The target is a tail assembly chaperone, or possibly one domain of it. Its binding site is a largely helical surface, where a patch of hydrophobic side chains is bordered by polar and charged ones.

Target sequence: MTNILTFDDLMAEVEETYKAIPFQGPTGEVFNLRALVLLPRHERKAILDAVKIVNDGESDADSQEDAIDAVLLAVADNANGFSAVLDALPLAAKAKLIKAWSEATQAPEA

The starting design is a minibinder of 68 residues: MDDAVRDFFRALFTDDDADEEEIMRAFRELMESGGLSEEEAELYLIYFLIMRNLMRLRRRLRRRRRRR

Folding the sequences together gives this model.
């Protein structure tokens, strides 16, 4: 137990509790897909807005894919590099990835 | 409350063929439980909407395979 709570110690503790999901892209670079609770509030709101849009009416497969991409880009720790990875993934693989991420990082309730 | 959250996520992630109406019912029961903070409700809503989109997408992909 430390005598002072530092930013780094606090982040290390919460990152150990809410572990990211590592995903290795085709070049070997690893992208960490963060849990929602660790994202800044504005990023969580952007995710909510994107998924609301695709759920609020008739959608097509392109809109469904756009929502998946938006979520994955928002949670990745390197969005610029990860965009290229998403461009290389077929839709069925993106679907498997977002399900794995959702299941592994779901809300912290036991 | 903890049982409702657990039941919701079990329904959400049980398998790829989960019944959307069953998941909607579990989600509604969770939201009507009255024990969620606004932040908790927002997080659960995000997961629900992500997975509902995914379920609808998987149904589209299965329909395409049947038409081959």

The binder's third helix lies along the site, running from target Leu36 and Arg44 past Leu48 and Asn55 to Gln64 and Leu91. Its first helix meets the target around Ser102 and Gln106. All structures and all gains or losses in binding described here come from computation, and none has been checked by experiment.

The first variant changes tyrosine 47 to tryptophan and leucine 49 to aspartate, and it is a far poorer predicted binder than the starting design. Originally, Tyr47 hydrogen bonds to target Thr105, while Leu49 rests against target Val51, Lys52 and Asn55. The variant cannot be placed reliably on the target. The larger ring or the new charge beside a valine could be responsible.

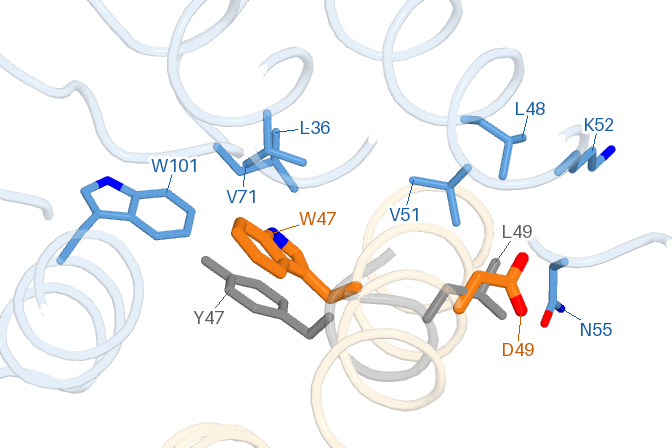
Tyrosine 47 to tryptophan and leucine 49 to aspartate near target Leu36, Val51, Lys52 and Trp101, with old side chains gray, new ones orange and target residues blue. Only one of the repeated predictions is pictured each time, with dashes for its possible hydrogen bonds; the discussion ignores those that don't recur across predictions.

Changing tyrosine 47 to histidine is expected to help. The smaller ring stays against target Leu36, Ser102 and Gln106, gains contact with Trp101, and hydrogen bonds to Ser102 instead of Thr105. A compact polar ring seems to suit this partly hydrophobic spot. Elsewhere, binder Phe13 gains contact with target Lys99. This becomes the best design so far, and His47 is carried forward.

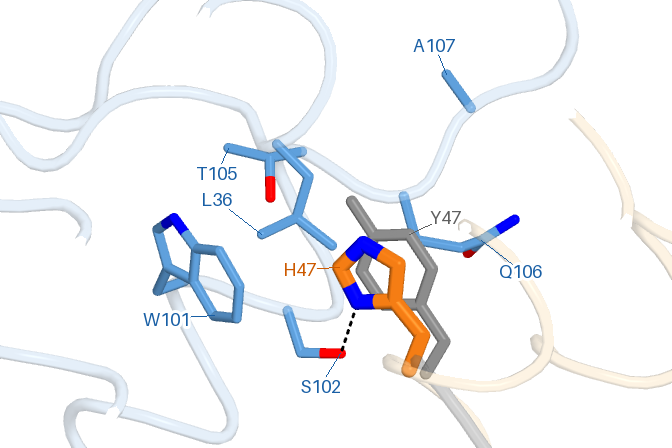
Tyrosine 47 to histidine, among target Leu36, Trp101, Ser102, Thr105 and Gln106.

Together, aspartate 2 to glutamine and leucine 54 to isoleucine are predicted to be damaging. Position 2 only grazes the target in either form. Leu54 reaches target Ile68, Ala95, Ile98 and Lys99, whereas isoleucine loses Ile68 and Ala95. Branching closer to the backbone may fill this hollow less well, although the two changes are not tested apart.

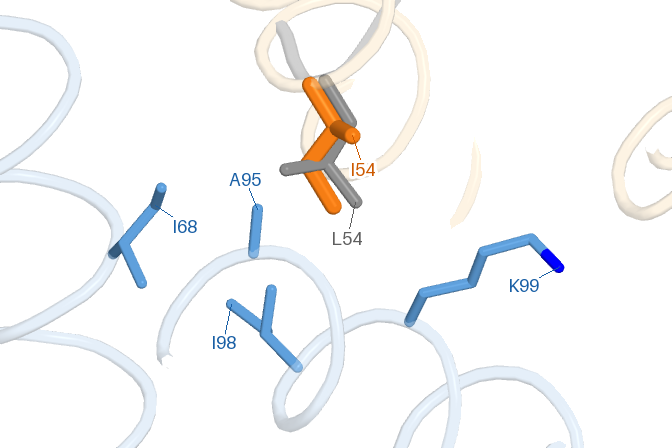
Leucine 54 to isoleucine, with target Ile68, Ala95, Ile98 and Lys99.

Leucine 49 to methionine gives a poorer predicted binder. Both side chains lie against target Val51, Lys52 and Asn55, and the backbone hydrogen bond to Asn55 remains. The contacts do not explain the loss, though methionine's more flexible chain may cost more to hold in place.

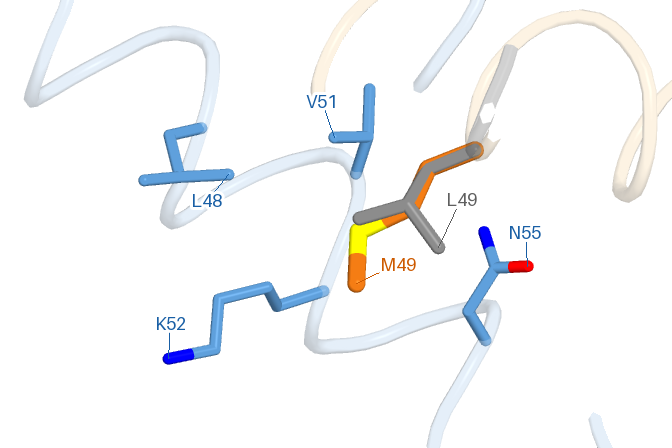
Leucine 49 to methionine, beside target Val51, Lys52 and Asn55.

Leucine 61 to phenylalanine is predicted to be tolerated, with no clear gain. Leu61 has no lasting contact with the target, and the ring reaches target Leu91. An extra hydrophobic contact at this end of the site apparently adds little, and the change is not kept.

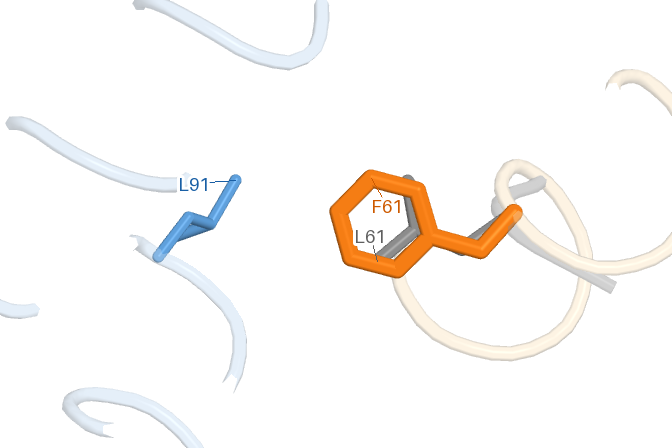
Leucine 61 to phenylalanine, next to target Leu91.

The change of leucine 49 to tyrosine is expected to hurt. Tyrosine keeps the leucine's contacts and also reaches target Leu48, so touching more residues does not guarantee a better fit. Taken with the methionine result, this suggests that the surface around target Val51 prefers leucine's compact, branched shape.

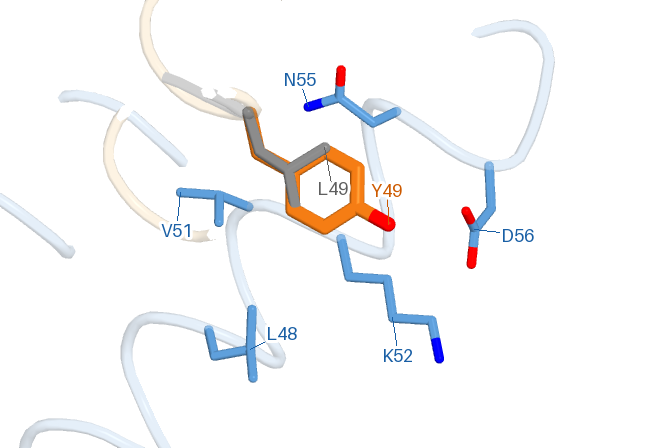
Leucine 49 to tyrosine, with target Leu48, Val51, Lys52 and Asn55.

With isoleucine 46 changed to arginine, the design is a far poorer predicted binder. Ile46 sits among target Leu36, Ile47 and Leu48, and the arginine variant has no dependable bound arrangement. The likely reason is the cost of pushing a long, charged side chain into a hydrophobic patch, where it must shed its water.

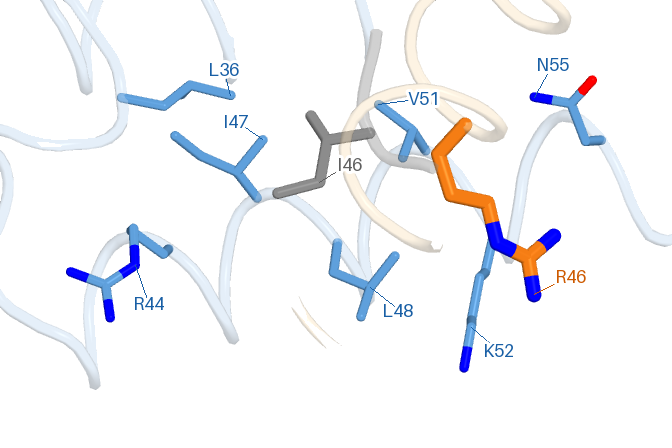
Isoleucine 46 to arginine, laid onto the earlier design's pose near target Leu36, Arg44, Ile47 and Leu48.

Glutamate 40 to histidine is predicted to be damaging. Neither residue holds a steady contact with the target, but binder Glu39 loses its salt bridge to target Arg44, and binder Phe13 no longer packs against target Lys99. The effect may be indirect, perhaps through local charge or the seating of the helix.

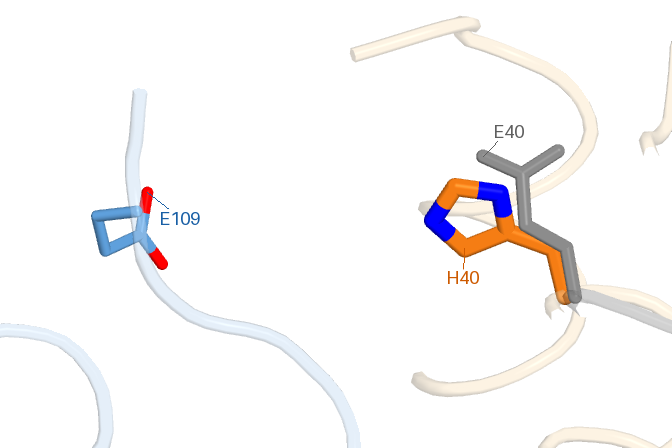
Glutamate 40 to histidine, shown with target Glu109.

Combining isoleucine 46 to valine with asparagine 53 to lysine is expected to hurt greatly. In the best design so far, Asn53 touches target Val54 and hydrogen bonds to both the side chain and backbone of Gln64. The variant's position on the target is uncertain. Lysine cannot copy an amide's pairing of donor and acceptor, and valine offers less bulk to target Leu36, Ile47 and Leu48, so either change could contribute.

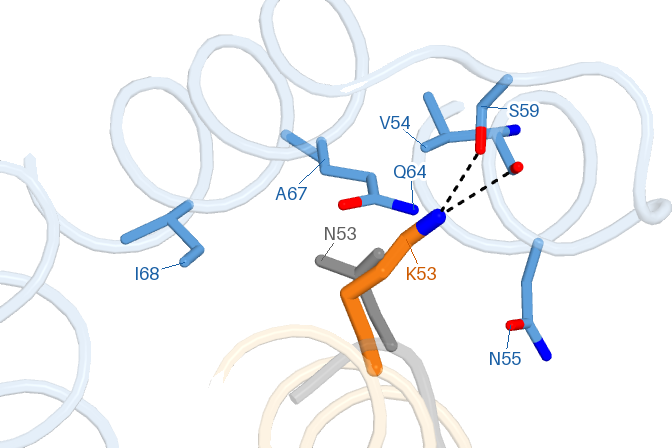
Asparagine 53 to lysine, near target Val54, Asn55 and Gln64.

A variant carrying glutamate 40 to lysine and leucine 49 to phenylalanine is a much poorer predicted binder. Lys40 finds no stable partner on the target, while Phe49 adds target Leu48 to the leucine's contacts. Binder Phe13 also loses its packing against target Lys99, Ser102 and Glu103. Both positions have fared badly when changed alone, so the loss cannot be assigned to one.

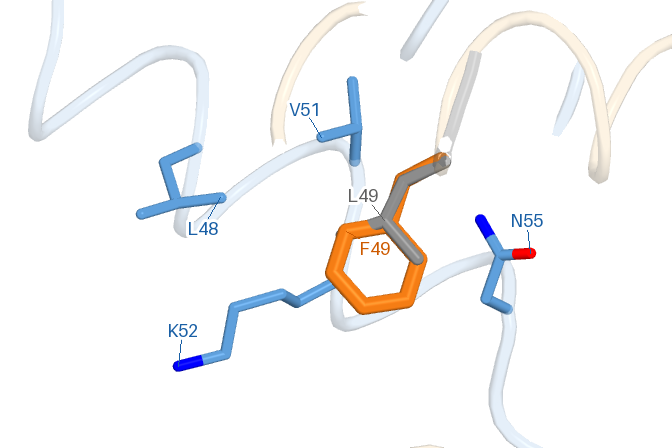
Leucine 49 to phenylalanine, against target Leu48, Val51, Lys52 and Asn55.

Methionine 1 to tyrosine, made with phenylalanine 9 to leucine, is expected to hurt. Position 1 stays off the interface, and Leu9 still meets target Gln106. However, binder Phe13 slips from target Ser102 and Glu103, and binder Met51 from target Lys99. The Phe9 ring may help position its neighbors, though this pair does not isolate its role.

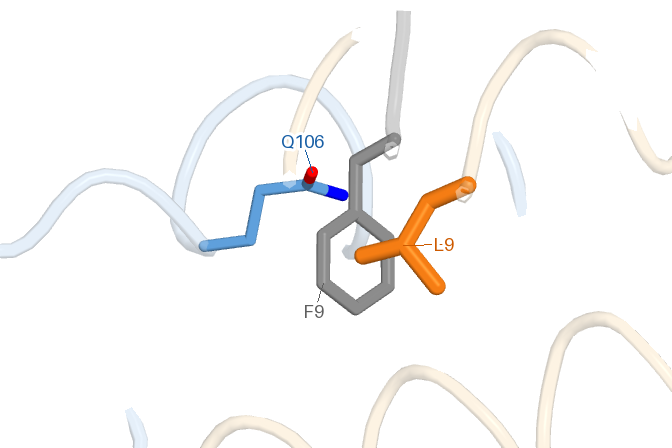
Phenylalanine 9 to leucine, beside target Gln106.

Phenylalanine 13 to tyrosine is predicted to be advantageous. The ring still lies on target Ser102 and Glu103, and the backbone hydrogen bond to Lys99 persists. The added hydroxyl bonds to the side chain and backbone of Ser102, which plausibly explains the gain, even though binder Glu39 loses its salt bridge to target Arg44. Tyr13 joins His47 in the best design so far.

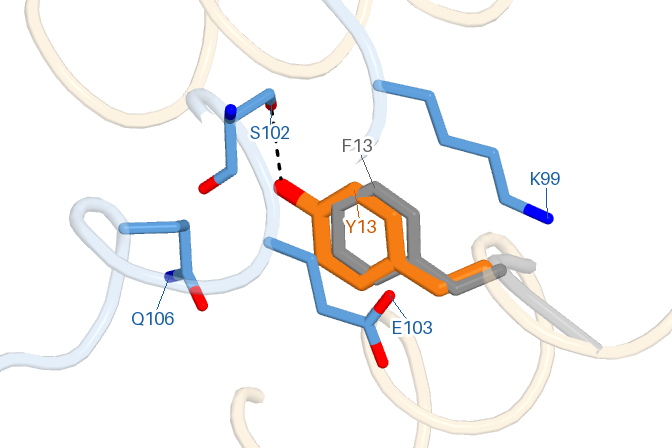
Phenylalanine 13 to tyrosine, with target Lys99, Ser102, Glu103 and Gln106.

Changing tyrosine 13 to serine and leucine 43 to phenylalanine produces a far poorer predicted binder. Serine hydrogen bonds to target Glu103 but gives up the ring's packing and the bonds to Ser102 and Lys99. Phe43 touches target Leu36 and Val37, just as leucine does. The contacts point toward position 13, although the extra bulk at 43 may also matter.

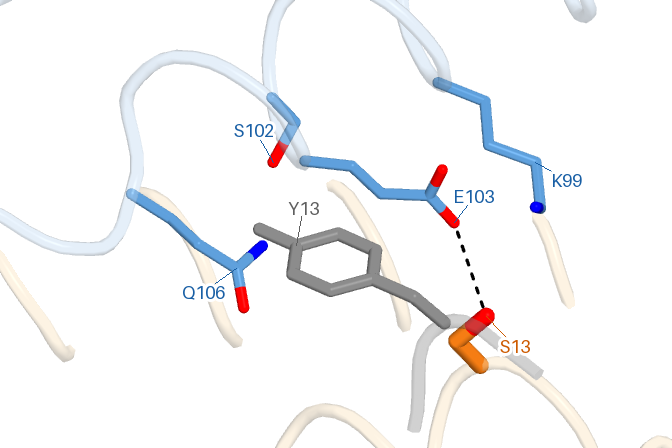
Tyrosine 13 to serine, facing target Lys99, Ser102, Glu103 and Gln106.

Methionine 24 to isoleucine and arginine 52 to leucine, taken together, are expected to help. Position 24, in the second helix, makes no regular target contact either way. Arg52 only brushes target Asn55, whereas leucine settles against it, and binder Asn53 and Arg56 each gain a hydrogen bond to that residue. A closer fit around Asn55 is a reasonable explanation, but an effect of Ile24 within the binder cannot be excluded. Both changes are carried forward.

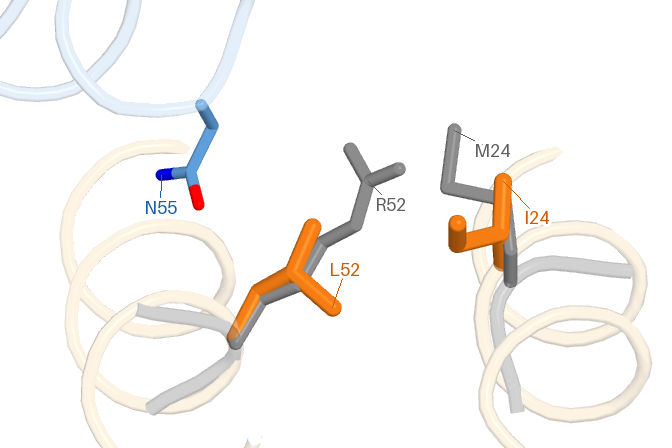
Arginine 52 to leucine and methionine 24 to isoleucine, with target Asn55.

Glutamate 42 to tyrosine is predicted to be severely damaging. In the best design so far, Glu42 forms a salt bridge with target Arg44. Tyrosine trades this for contact with target Leu48, and binder Ile46 and Tyr44 lose touch with target Ile47 and Gln106, respectively. A negative charge appears more useful here than added aromatic surface.

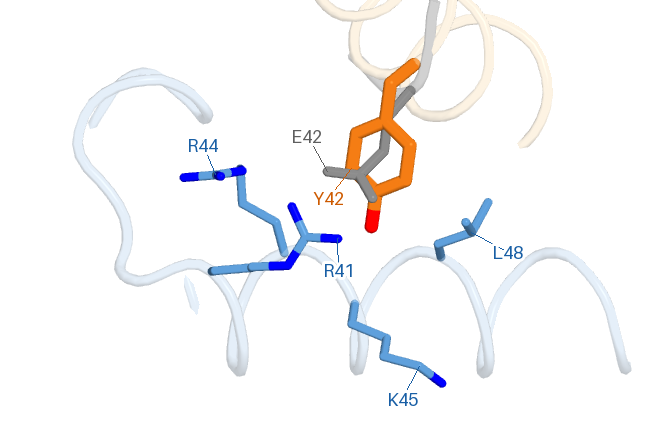
Glutamate 42 to tyrosine, near target Arg41, Arg44, Lys45 and Leu48.

The pairing of aspartate 7 to arginine with methionine 51 to phenylalanine yields a poorer predicted binder. Position 7 has no consistent target contact before or after. Met51 touches only target Lys99, and the ring adds Ile98 and Ser102, but binder Tyr44, Ile46 and Leu54 each lose a contact. The ring may nudge the helix out of place, though the charge reversal could also play a part.

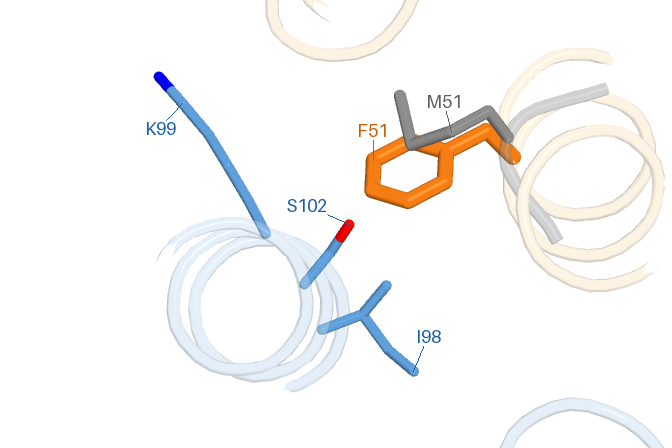
Methionine 51 to phenylalanine, beside target Ile98, Lys99 and Ser102.

Isoleucine 46 to methionine with arginine 56 to alanine is expected to hurt badly. Methionine keeps the isoleucine's partners and adds target Arg44, while alanine loses the arginine's hydrogen bonds to target Asn55. The salt bridge from binder Glu42 to target Arg44 also disappears, as do backbone hydrogen bonds from binder Asn53. These polar losses probably matter, but the share of each change is unknown.

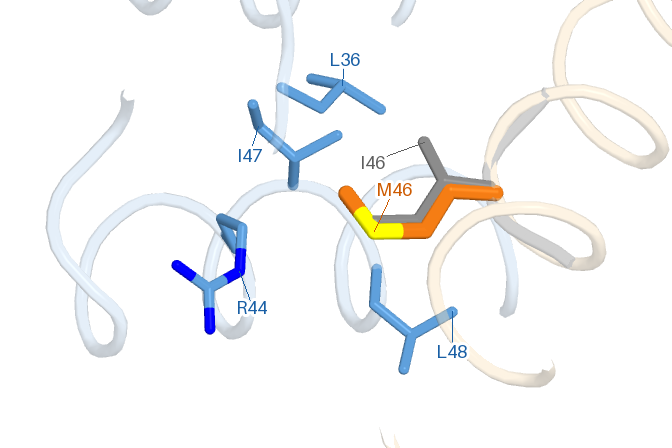
Isoleucine 46 to methionine, among target Leu36, Arg44, Ile47 and Leu48.

Aspartate 19 to leucine is predicted to be neutral. This loop position has no sustained contact with the target as either residue, which fits the lack of effect. The best design so far keeps its aspartate.

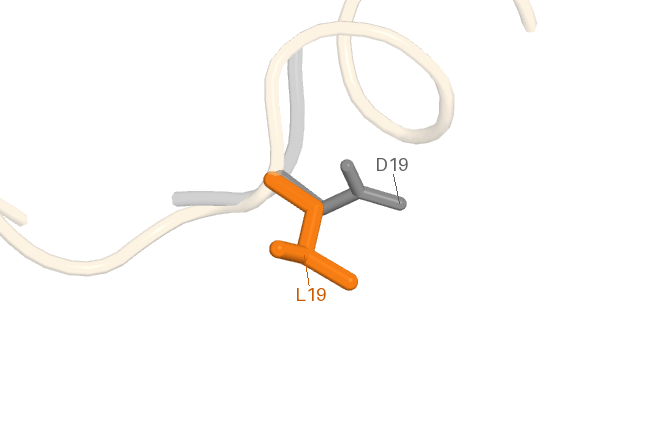
Aspartate 19 to leucine, with no target residue close enough to draw.

Changing leucine 45 to aspartate makes a far poorer predicted binder. Leu45 lies against target Leu48, which the shorter, charged aspartate hardly reaches, and binder Ile46 loses contact with target Ile47. This stretch of the target seems to need hydrophobic cover, and leucine stays.

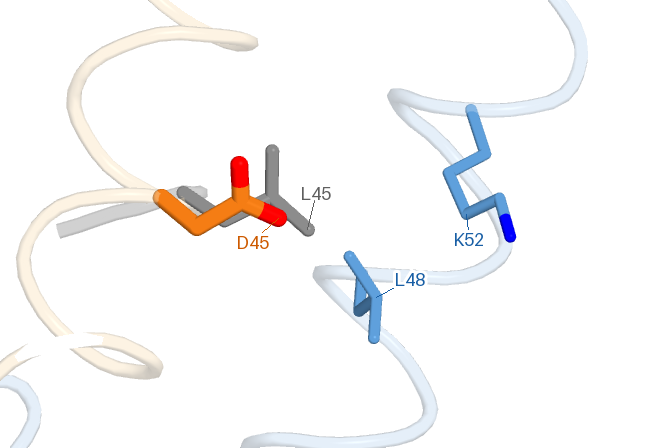
Leucine 45 to aspartate, near target Leu48 and Lys52.

The best design overall carries phenylalanine 13 to tyrosine, methionine 24 to isoleucine, tyrosine 47 to histidine and arginine 52 to leucine. It is a far better predicted binder than the starting design, and its interface is modelled with confidence.

Final sequence: MDDAVRDFFRALYTDDDADEEEIIRAFRELMESGGLSEEEAELYLIHFLIMLNLMRLRRRLRRRRRRR

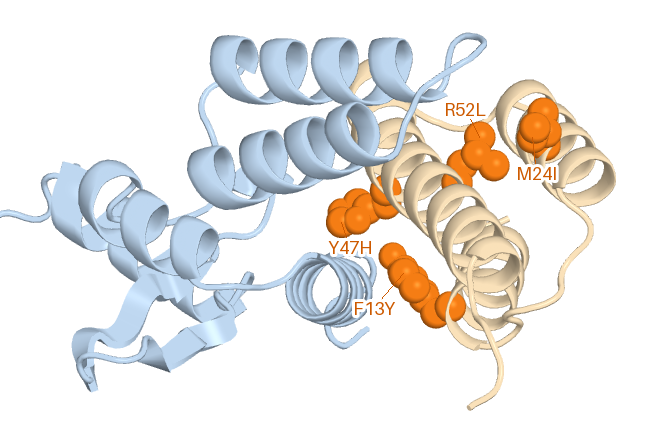
The whole final complex, with the target pale blue, the binder pale orange and the side chains that differ from the start as orange spheres.

Against this target, the predictions favor a helix with a closely fitted aliphatic face: Leu45 and Ile46 around target Leu48, Leu49 on target Val51, and Leu54 reaching target Ile68 and Ala95. Binder Ile50 and Leu57 extend that face, though neither is varied. Near target Ser102, they favor rings that both pack and hydrogen bond, namely histidine at binder position 47 and tyrosine at 13. They also favor an acidic residue at 42 facing target Arg44, which binder Glu39 also pairs with in the final model. On the weaker evidence of paired changes, they favor Leu52 and Arg56 at target Asn55, and Asn53 at target Gln64.

The predictions argue against charge at binder positions 45 and 46, against longer or aromatic replacements for Leu49, and against trading polar bonds for extra packing. Glu40 also appears worth keeping, although it makes no steady contact with the target.